# Fitting a minibinder to a fungal acyltransferase

A tryptophan, with its broad aromatic face, marks the site on this acyl-CoA N-acyltransferase from Polyporales where a 71-residue minibinder is modelled to sit. All structures and binding effects here are computed, and none is measured in an experiment.

Target sequence: MTDPNFYIESPRLYLSYFQPALDTHCDFLVELWNSPEFIRDATGGAGTSIKDREAARTRLATFAAAHERNGYGIFLVSLKPADAAPADADADVPFQEKLARAKLIGTVSLLRGTSPTAYKAPDLGFAILPEEMRKGYAREAAQTLLAWAKRERGVDVALGFTGPKNAGSNGLFRSLGFQDCGVHTLVEFGGDEAAVWVSPGAHTDLSVYGI

Starting binder: MKEIIKELKGIKDPKKQRERIAELFKEIAENRKDIFAYDVFAAALKKHLGLTDKEILEIQKMAVELIYASN

Predicted structure:
């Protein structure tokens, strides 16, 4: 089981595990995954099946499997209050107290399949509440997760998959220094076309990732 | 998906069919293919087997139990 007290910290953010037992985390997922921007950008307009608290609770309970198998998965992104102490100054404060004062604002993820045909590097994902967009939080969360994953989980390569016309996500990958590898058909994701991004310095011959 | 739906329609015992669907949801949760594979599979269950949202949620709860039992 994932430890609810584990977190990764950046200057403004905490990255932590979702807690299915907490109604506030369930309600947050409903809010995020039903925002118009999320529906447009992450689902292509189709939306999700996560319409109420109990559907969200059931879905959140499934997130732990990736964390246990891969050492990474979907992280909850929360924003520190404006008066938060520097990290060294509150090192003795329990994380649940820090989280209670934070605003839940989104998710950041590294995801990878385990089947023999899965793509051979994890892909970076992110979503931020509409009112918190364009403040640099997705970029900060992604940079923090990628640095942590490289250092603590040996993740040397990350992929990005974006809708080709999704200017916001494309801009984020560009700002992270990801290499634009053009549009490809993602057979393992049902055959949809996507812009494929590869982390800085990684091999750009996509066949090495199974693409 | 066609082959999965064909398999499920071939299971005549409703209890065994639901158990198989729960195993498939567990596989989706454990094997990253697409973050919204739950929605795709849930939609196929509604379209081709006539399951309701409530029935699907109950099966998804069974899948959660399977995940925890295997870990």
């Amino acid at each position: 089981m994932t430890d609810p007290n584990f977190y990764i910290e950046s200057p403004r953010l905490y990255l932590s595990y979702f807690q299915p037992a907490l109604d506030t985390h369930c309600d947050f997922l409903v809010e995020l995954w039903n925002s118009p921007e999320f529906i447009r950008d992450a689902t292509g307009g189709a939306g999700t099946s996560i319409k109420d608290r109990e559907a969200a609770r059931t879905r959140l309970a499934t997130f732990a499997a990736a964390h246990e198998r891969n050492g990474y998965g979907i992280f909850l992104v929360s924003l520190k209050p404006a008066d938060a102490a520097p990290a060294d100054a509150d090192a003795d404060v329990p994380f649940q107290e820090k989280l209670a004062r934070a605003k839940l604002i989104g998710t950041v993820s590294l995801l990878r399949g385990t089947s023999p045909t899965a793509y051979k590097a994890p892909d970076l994902g992110f979503a931020i509440l509409p009112e918190e967009m364009r403040k640099g939080y997705a970029r900060e969360a992604a940079q923090t997760l990628l640095a942590w994953a490289k250092r603590e989980r040996g993740v040397d390569v990350a992929l990005g998959f974006t809708g080709p016309k999704n200017a916001g996500s494309n801009g984020l990958f560009r700002s992270l220094g990801f290499q634009d590898c053009g549009v490809h058909t993602l057979v393992e994701f049902g055959g949809d076309e996507a812009a494929v991004w590869v982390s800085p310095g990684a091999h750009t011959d996509l066949s090495v990732y199974g693409i | 998906m066609k082959e999965i739906i064909k398999e499920l329609k071939g299971i005549k015992d409703p209890k065994k069919q639901r158990e198989r669907i729960a195993e498939l949801f567990k596989e989706i949760a454990e094997n990253r293919k697409d973050i919204f594979a739950y929605d795709v599979f849930a939609a196929a269950l509604k379209k081709h087997l006539g399951l309701t949202d409530k029935e699907i949620l109950e099966i998804q709860k069974m899948a959660v139990e399977l995940i925890y039992a295997s870990n």

Each candidate carries mutations in the binder and is compared with the parent, the best design so far.

## 1. E30L+R32G+K33T

Q: Binder Arg32 lies against target Leu111, Arg112 and Gly113 and forms a salt bridge with Asp123, while Glu30 and Lys33 only graze the target. What happens when all three charges go?

A: Predicted affinity increases, and this candidate becomes the parent. The salt bridge is gone, but Thr33 hydrogen-bonds to the backbone of target Gly113 and rests on Glu188 and Phe189. Leu30 makes a backbone hydrogen bond to target Arg69. Shorter loop residues may fit more closely, though no single mutation can be credited.

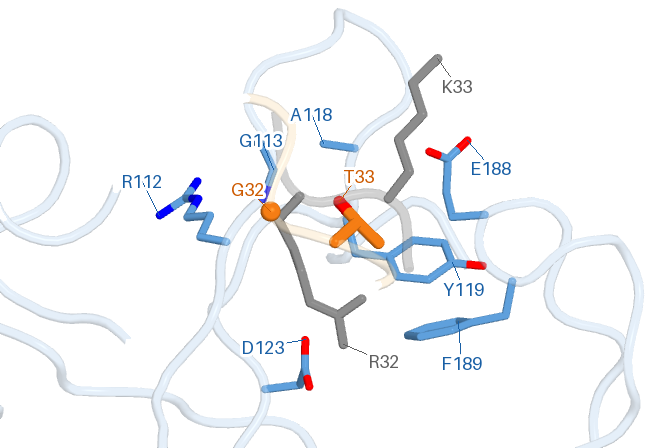
K33T+R32G near target Gly113, Asp123 and Phe189, with old side chains gray, new ones orange and target residues blue. In every panel, a dashed line is a polar contact in that particular model; the discussion ignores those that don't recur across predictions.

## 2. F36G

Q: Binder Phe36 packs against target Trp33, Phe38, Ala42 and Thr48. What does removing its side chain do?

A: The candidate is inferior by the score and is set aside. Gly36 only brushes target Ala42. This probably leaves a hydrophobic patch uncovered, and glycine may also loosen the binder's third helix.

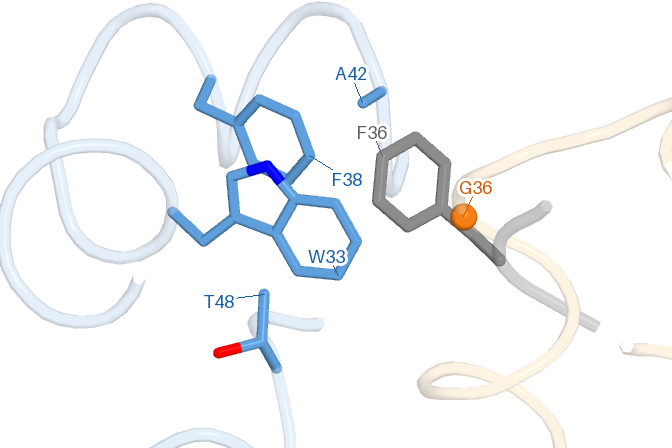
F36G beside target Trp33, Phe38, Ala42 and Thr48.

## 3. A29S+F36V+D39E

Q: Binder Ala29 rests on target Thr62, and Phe36 covers the aromatic patch. Asp39 touches target Thr48, hydrogen-bonds to Ser49 and pairs with Arg59. How do these three substitutions fare?

A: Predicted affinity decreases, so the parent stays. Val36 no longer reaches target Trp33 or Thr48, and Ser29 hardly meets Thr62. Glu39 keeps the salt bridge and touches target Trp33, but loses the Ser49 hydrogen bonds, perhaps because it is too long. Any of these losses could contribute.

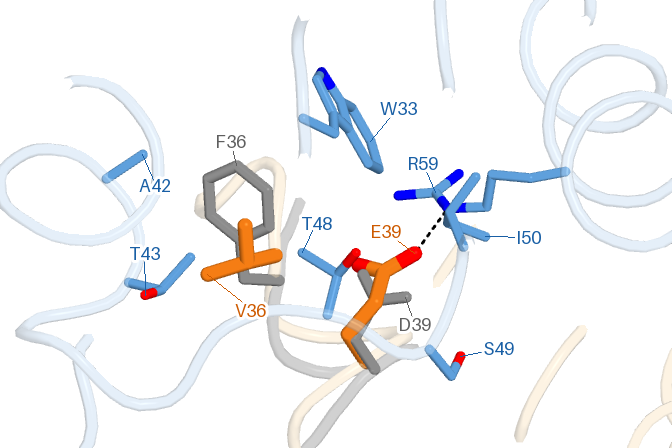
D39E+F36V near target Trp33, Ser49 and Arg59.

## 4. I35F+Y38Q

Q: Binder Ile35 nestles against target Trp33, Ile74 and Leu111, with a backbone hydrogen bond to Arg59. Binder Tyr38 lies on target Arg59 and Thr62. What follows if a ring is added at one position and removed at the other?

A: The score is about the same, and the parent is kept. Phe35 retains the hydrophobic partners without the backbone bond, while Gln38 hydrogen-bonds to target Arg59 and Thr62. Both may be tolerated, or a gain may offset a loss.

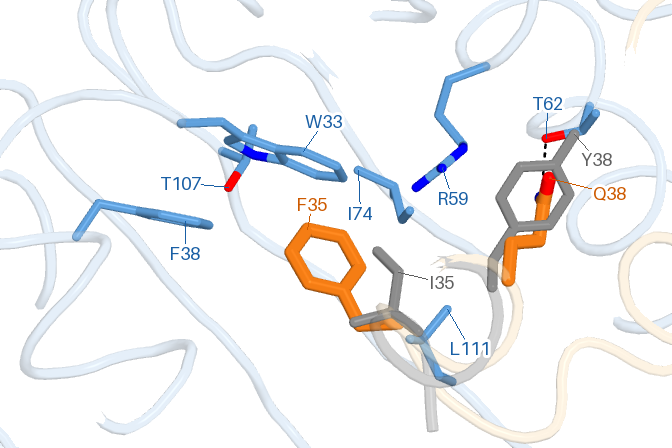
I35F+Y38Q among target Trp33, Arg59, Thr62 and Leu111.

## 5. D34P

Q: Binder Asp34 sits in a loop, against target Phe189. How does proline compare?

A: It is superior by the score and is carried forward. Pro34 still touches target Phe189, and neighbouring Thr33 now packs on target Leu111 and Arg112 and hydrogen-bonds to Asp123. Proline probably stiffens the loop in a useful shape. It also offers the aromatic ring a nonpolar partner and removes a negative charge near target Glu188.

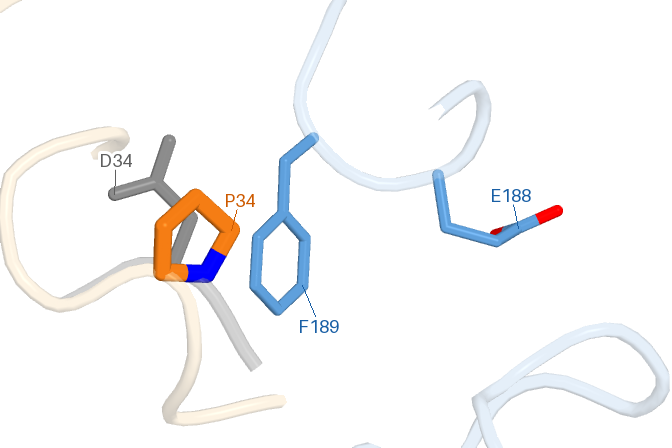
D34P next to target Glu188 and Phe189.

## 6. Y68L

Q: Binder Tyr68, on the fourth helix, hydrogen-bonds to the backbone of target Ala61. What is the effect of leucine?

A: Predicted affinity is essentially unchanged, and the parent keeps its tyrosine. Leu68 has no lasting contact with the target. The hydrogen bond seems to be worth little, perhaps because water can replace it.

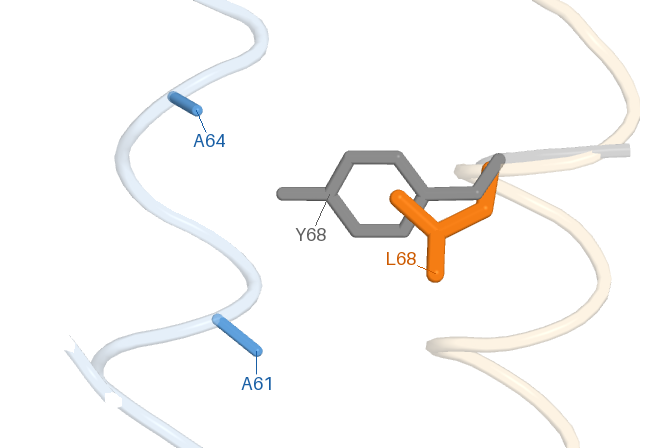
Y68L near target Ala61 and Ala64.

## 7. P34I+I35Q+I67S

Q: Binder Pro34 touches target Phe189, Ile35 packs on Trp33 and Ile74, and Ile67 leans on Thr62. What comes of changing them together?

A: Predicted affinity decreases sharply, and the mutations are dropped. The model cannot place this binder reliably, so there are no new contacts to read. A polar glutamine on a hydrophobic surface is a plausible cause, but the lost proline and the smaller residue 67 could also matter.

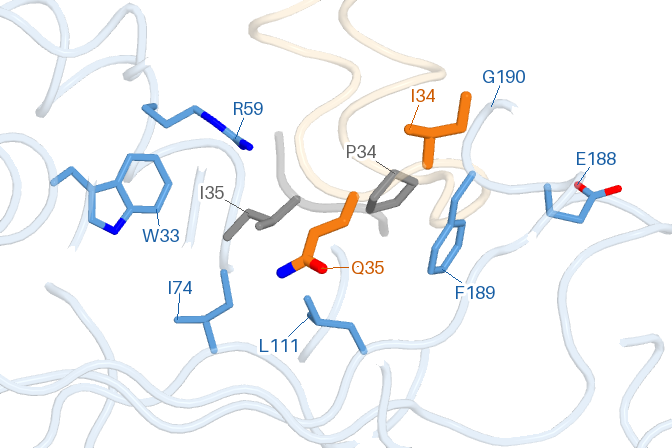
I35Q+P34I laid onto the parent's pose, near target Trp33, Ile74 and Phe189.

## 8. I35N+V64A

Q: Binder Ile35 meets target Trp33 and Ile74, while Val64 packs on Thr58 and Ala61. How do asparagine and alanine do in their places?

A: The candidate is far inferior by the score, again with no dependable binding position, and the parent stands. Polar residues at 35 have now accompanied two large drops, whereas phenylalanine did not. This suggests a need for hydrophobic bulk, although V64A may share the blame.

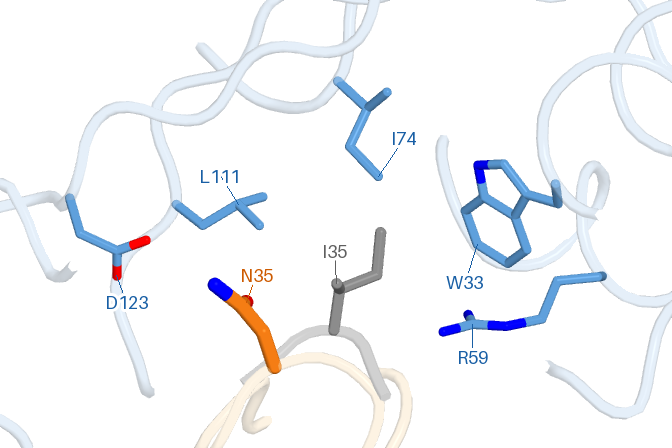
I35N laid onto the parent's pose, among target Trp33, Ile74 and Leu111.

## 9. L30N+N31Y+Y38H

Q: Binder Leu30 grazes target Ala65 and Thr114, Asn31 hydrogen-bonds to Thr114 and its backbone, and Tyr38 rests on Arg59. Where does this combination land?

A: It lands far below the parent in predicted affinity and is discarded. Asn30 makes a backbone hydrogen bond to target Arg69, and His38 still packs on Arg59. Tyr31, however, only skims the target loop around Thr114, and Thr33 loses its hold on target Leu111, Arg112 and Asp123. The bulky tyrosine may disturb a close polar fit.

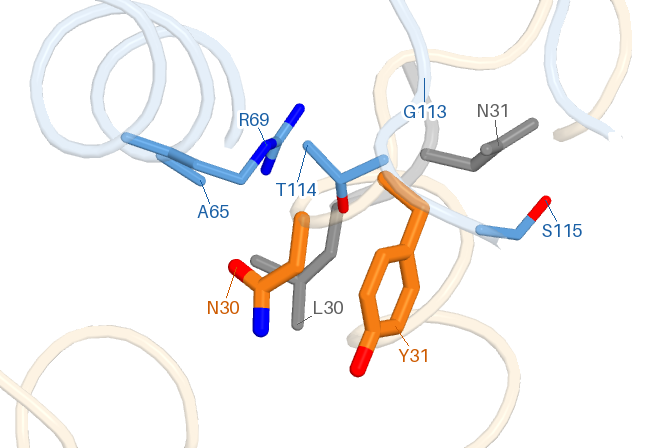
N31Y+L30N near target Arg69, Gly113 and Thr114.

## 10. F36V

Q: In this parent, binder Phe36 touches target Trp33, Phe38, Ala42, Thr43 and Thr48. What does valine do on its own?

A: Predicted affinity decreases, and the parent remains. Val36 packs only on target Phe38. Although hydrophobic, valine is apparently too short to span the patch, which may partly explain candidate 3.

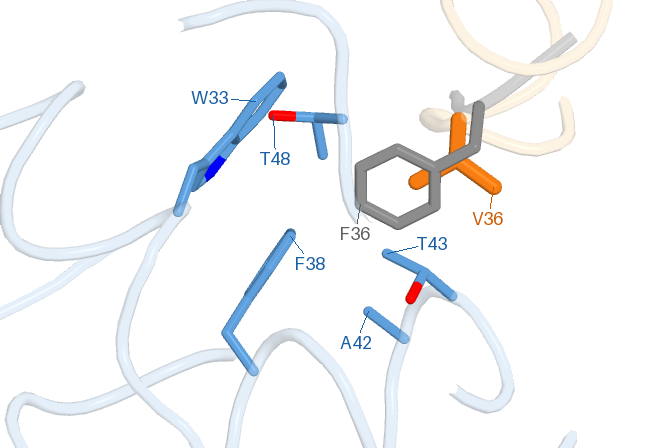
F36V facing target Trp33, Phe38, Ala42, Thr43 and Thr48.

## 11. G32A+F36M

Q: Binder Gly32 just brushes target Leu111, and Phe36 spans the patch around target Trp33 and Phe38. How does alanine with methionine perform?

A: This pair is superior by the score and becomes the parent. Met36 reaches target Trp33, Phe38 and Thr43, while Ala32 makes only light contact. Binder Asp39 regains its salt bridge with target Arg59. Methionine's long, flexible chain may mould to the aromatic rings, and alanine may steady the loop, but their contributions cannot be separated.

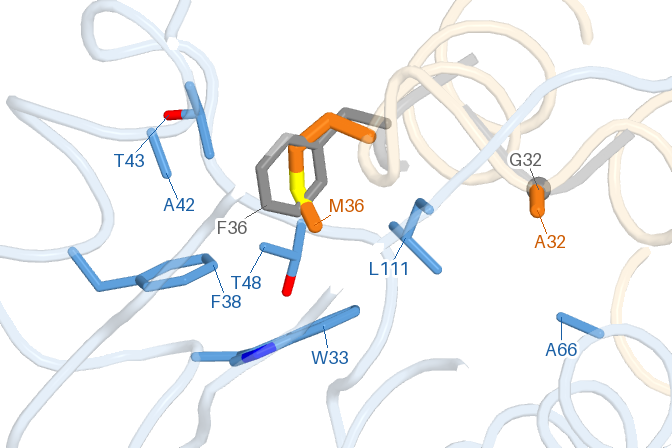
F36M+G32A near target Trp33, Phe38, Thr43 and Leu111.

## 12. L57M+K61F+I67L

Q: Along the binder's fourth helix, Leu57 packs on target Glu54, Ala55 and Thr58, Lys61 grazes Thr58, and Ile67 touches Thr62. What results from remodelling this face?

A: The result is inferior by the score and is not kept. Met57 loses target Thr58, Phe61 scarcely touches it, and Leu67 stays on Thr62. Binder Asp39 also loses its bond to the backbone of target Ser49. The added ring seems to find nothing to cover, though these small shifts do not single out a cause.

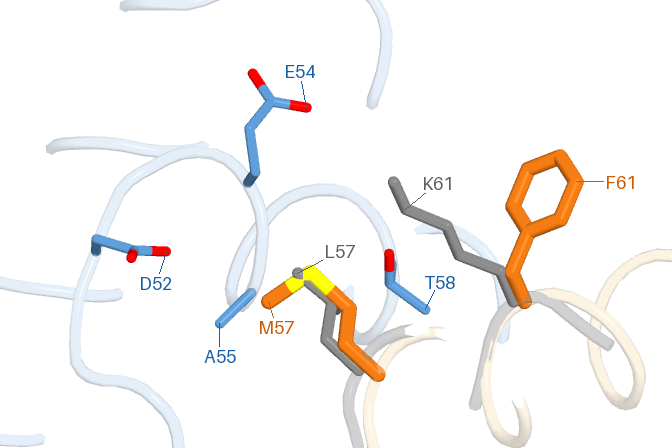
L57M+K61F beside target Glu54, Ala55 and Thr58.

## 13. T33D+P34G+I35L

Q: Binder Thr33 packs on target Leu111, Arg112 and Phe189 and hydrogen-bonds to Asp123. Pro34 also meets Phe189, and Ile35 touches target Trp33, Leu111 and Arg59. How does the loop respond to these replacements?

A: Predicted affinity decreases greatly, leaving the parent in place. Leu35 preserves the isoleucine's contacts. Asp33, however, puts a negative charge close to target Glu188, and Gly34 loses steady contact. Charge repulsion and a floppier loop are the likely costs.

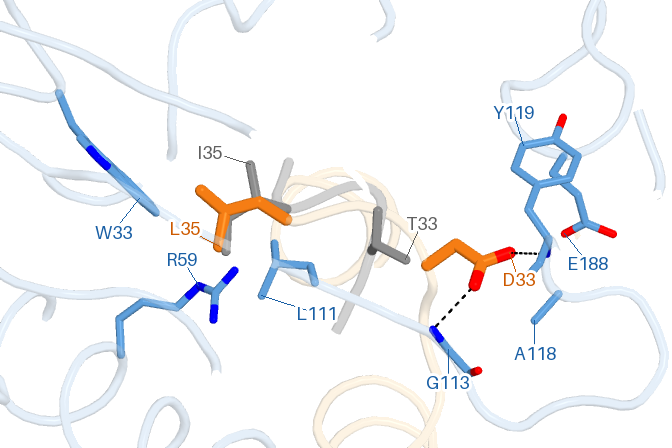
I35L+T33D near target Trp33, Leu111 and Glu188.

## 14. P34G+M36L

Q: Binder Pro34 rests on target Phe189, and Met36 on target Trp33, Phe38 and Thr43. What happens with glycine and leucine?

A: By the score the candidate is far inferior, so neither mutation is retained. Leu36 keeps methionine's partners and adds target Ala42. Gly34 makes only faint contact, and Thr33 loses the interactions that arrived with proline. This points toward loop flexibility as the problem, without clearing leucine.

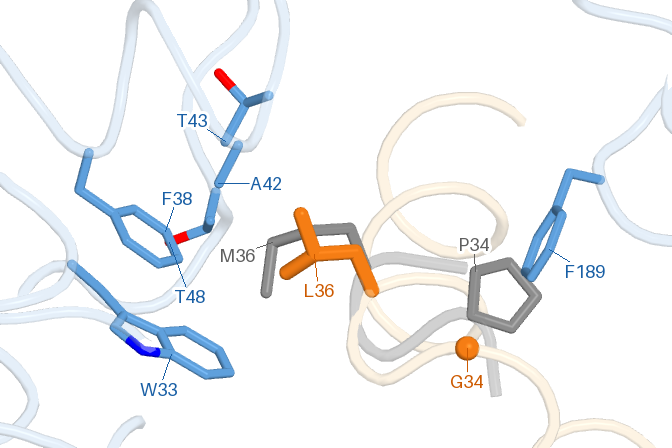
M36L+P34G near target Trp33, Phe38 and Phe189.

## 15. A32S+Q60R

Q: Binder Ala32 lightly touches target Ala66, Leu111 and Arg112, and Gln60 lightly touches Ser49 and Thr58. How much difference do serine and arginine make?

A: There is a large decrease in predicted affinity, and the parent is retained. Arg60 gains a hydrogen bond to target Ser49, while Ser32 remains marginal. The salt bridge from binder Asp39 to target Arg59 disappears, as does some packing by binder Tyr38 and Leu57. The new arginine may disturb this charged region, though the contacts do not fully explain so large a drop.

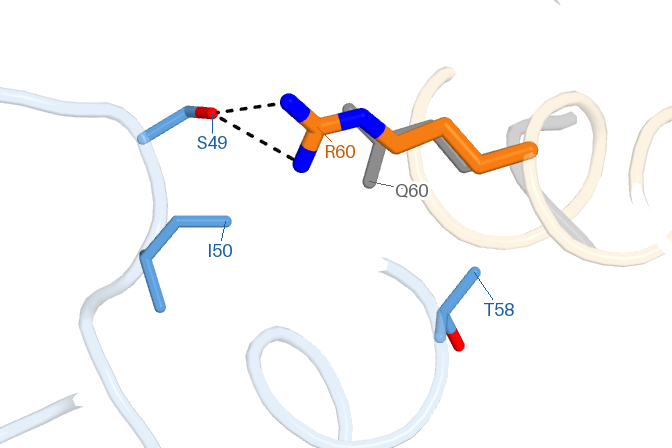
Q60R near target Ser49, Ile50 and Thr58.

## 16. L30Y+Y38H+Q60E

Q: Binder Leu30 makes a backbone hydrogen bond to target Arg69, Tyr38 packs on Arg59 and Thr62, and Gln60 grazes Ser49 and Thr58. What does this trio change?

A: The score is about level, so the parent stays. Tyr30 packs on target Ala65 and Arg69, His38 hydrogen-bonds to Arg59, and Glu60 remains peripheral. Binder Ala29, Ile35 and Leu57 each give up an interaction, possibly cancelling the gains. Y38H now looks a less likely cause of the drop in candidate 9.

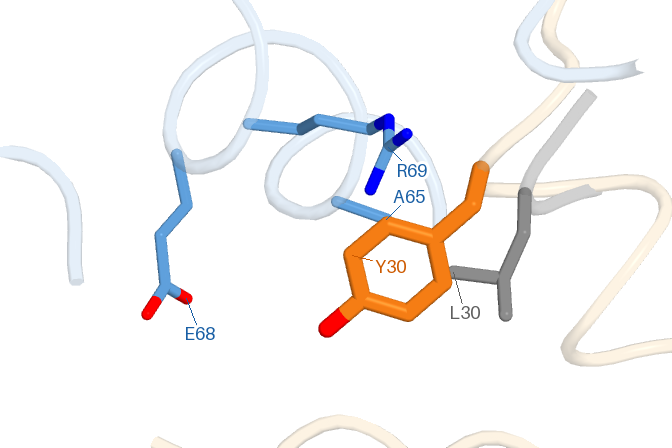
L30Y beside target Ala65, Glu68 and Arg69.

## The resulting design

Candidate 11 is the best overall, carrying E30L+R32A+K33T+D34P+F36M relative to the start. It is far superior to the starting binder by the score, and its interface is predicted with confidence.

Final binder: MKEIIKELKGIKDPKKQRERIAELFKEIALNATPIMAYDVFAAALKKHLGLTDKEILEIQKMAVELIYASN

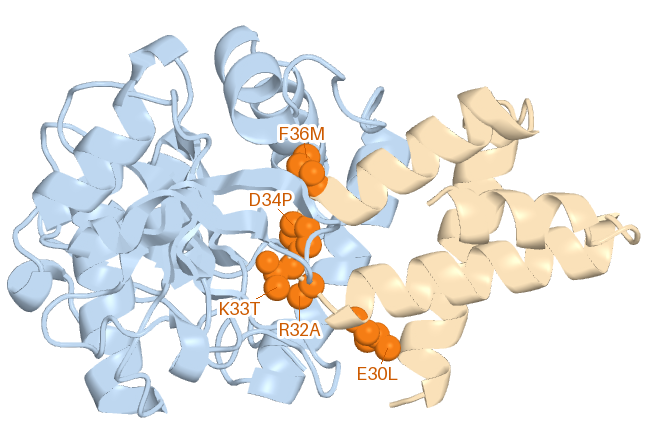
The whole final complex, with the target pale blue, the binder pale orange and side chains that differ from the start as orange spheres.

## What this target wants

The predictions favor hydrophobic side chains at binder positions 35 and 36, against target Trp33, Phe38 and Leu111. Isoleucine suits 35, and phenylalanine appears tolerated. Position 36 needs reach, as methionine or phenylalanine provides.

In the preceding loop, they favor a small residue at 32, threonine at 33 facing target Asp123, and proline at 34 against target Phe189. The best design also keeps Asn31 bonded to target Thr114 and Asp39 bonded to Ser49 and Arg59. Its Leu57, Val64 and Ile67 line the target helix bearing Thr58 and Thr62. Positions 38 and 68 appear more permissive.

The predictions argue most directly against glycine or valine at 36. From combined mutations, they also caution against polar residues at 35, glycine at 34, a negative charge at 33, a bulky ring at 31, and serine at 32 together with arginine at 60.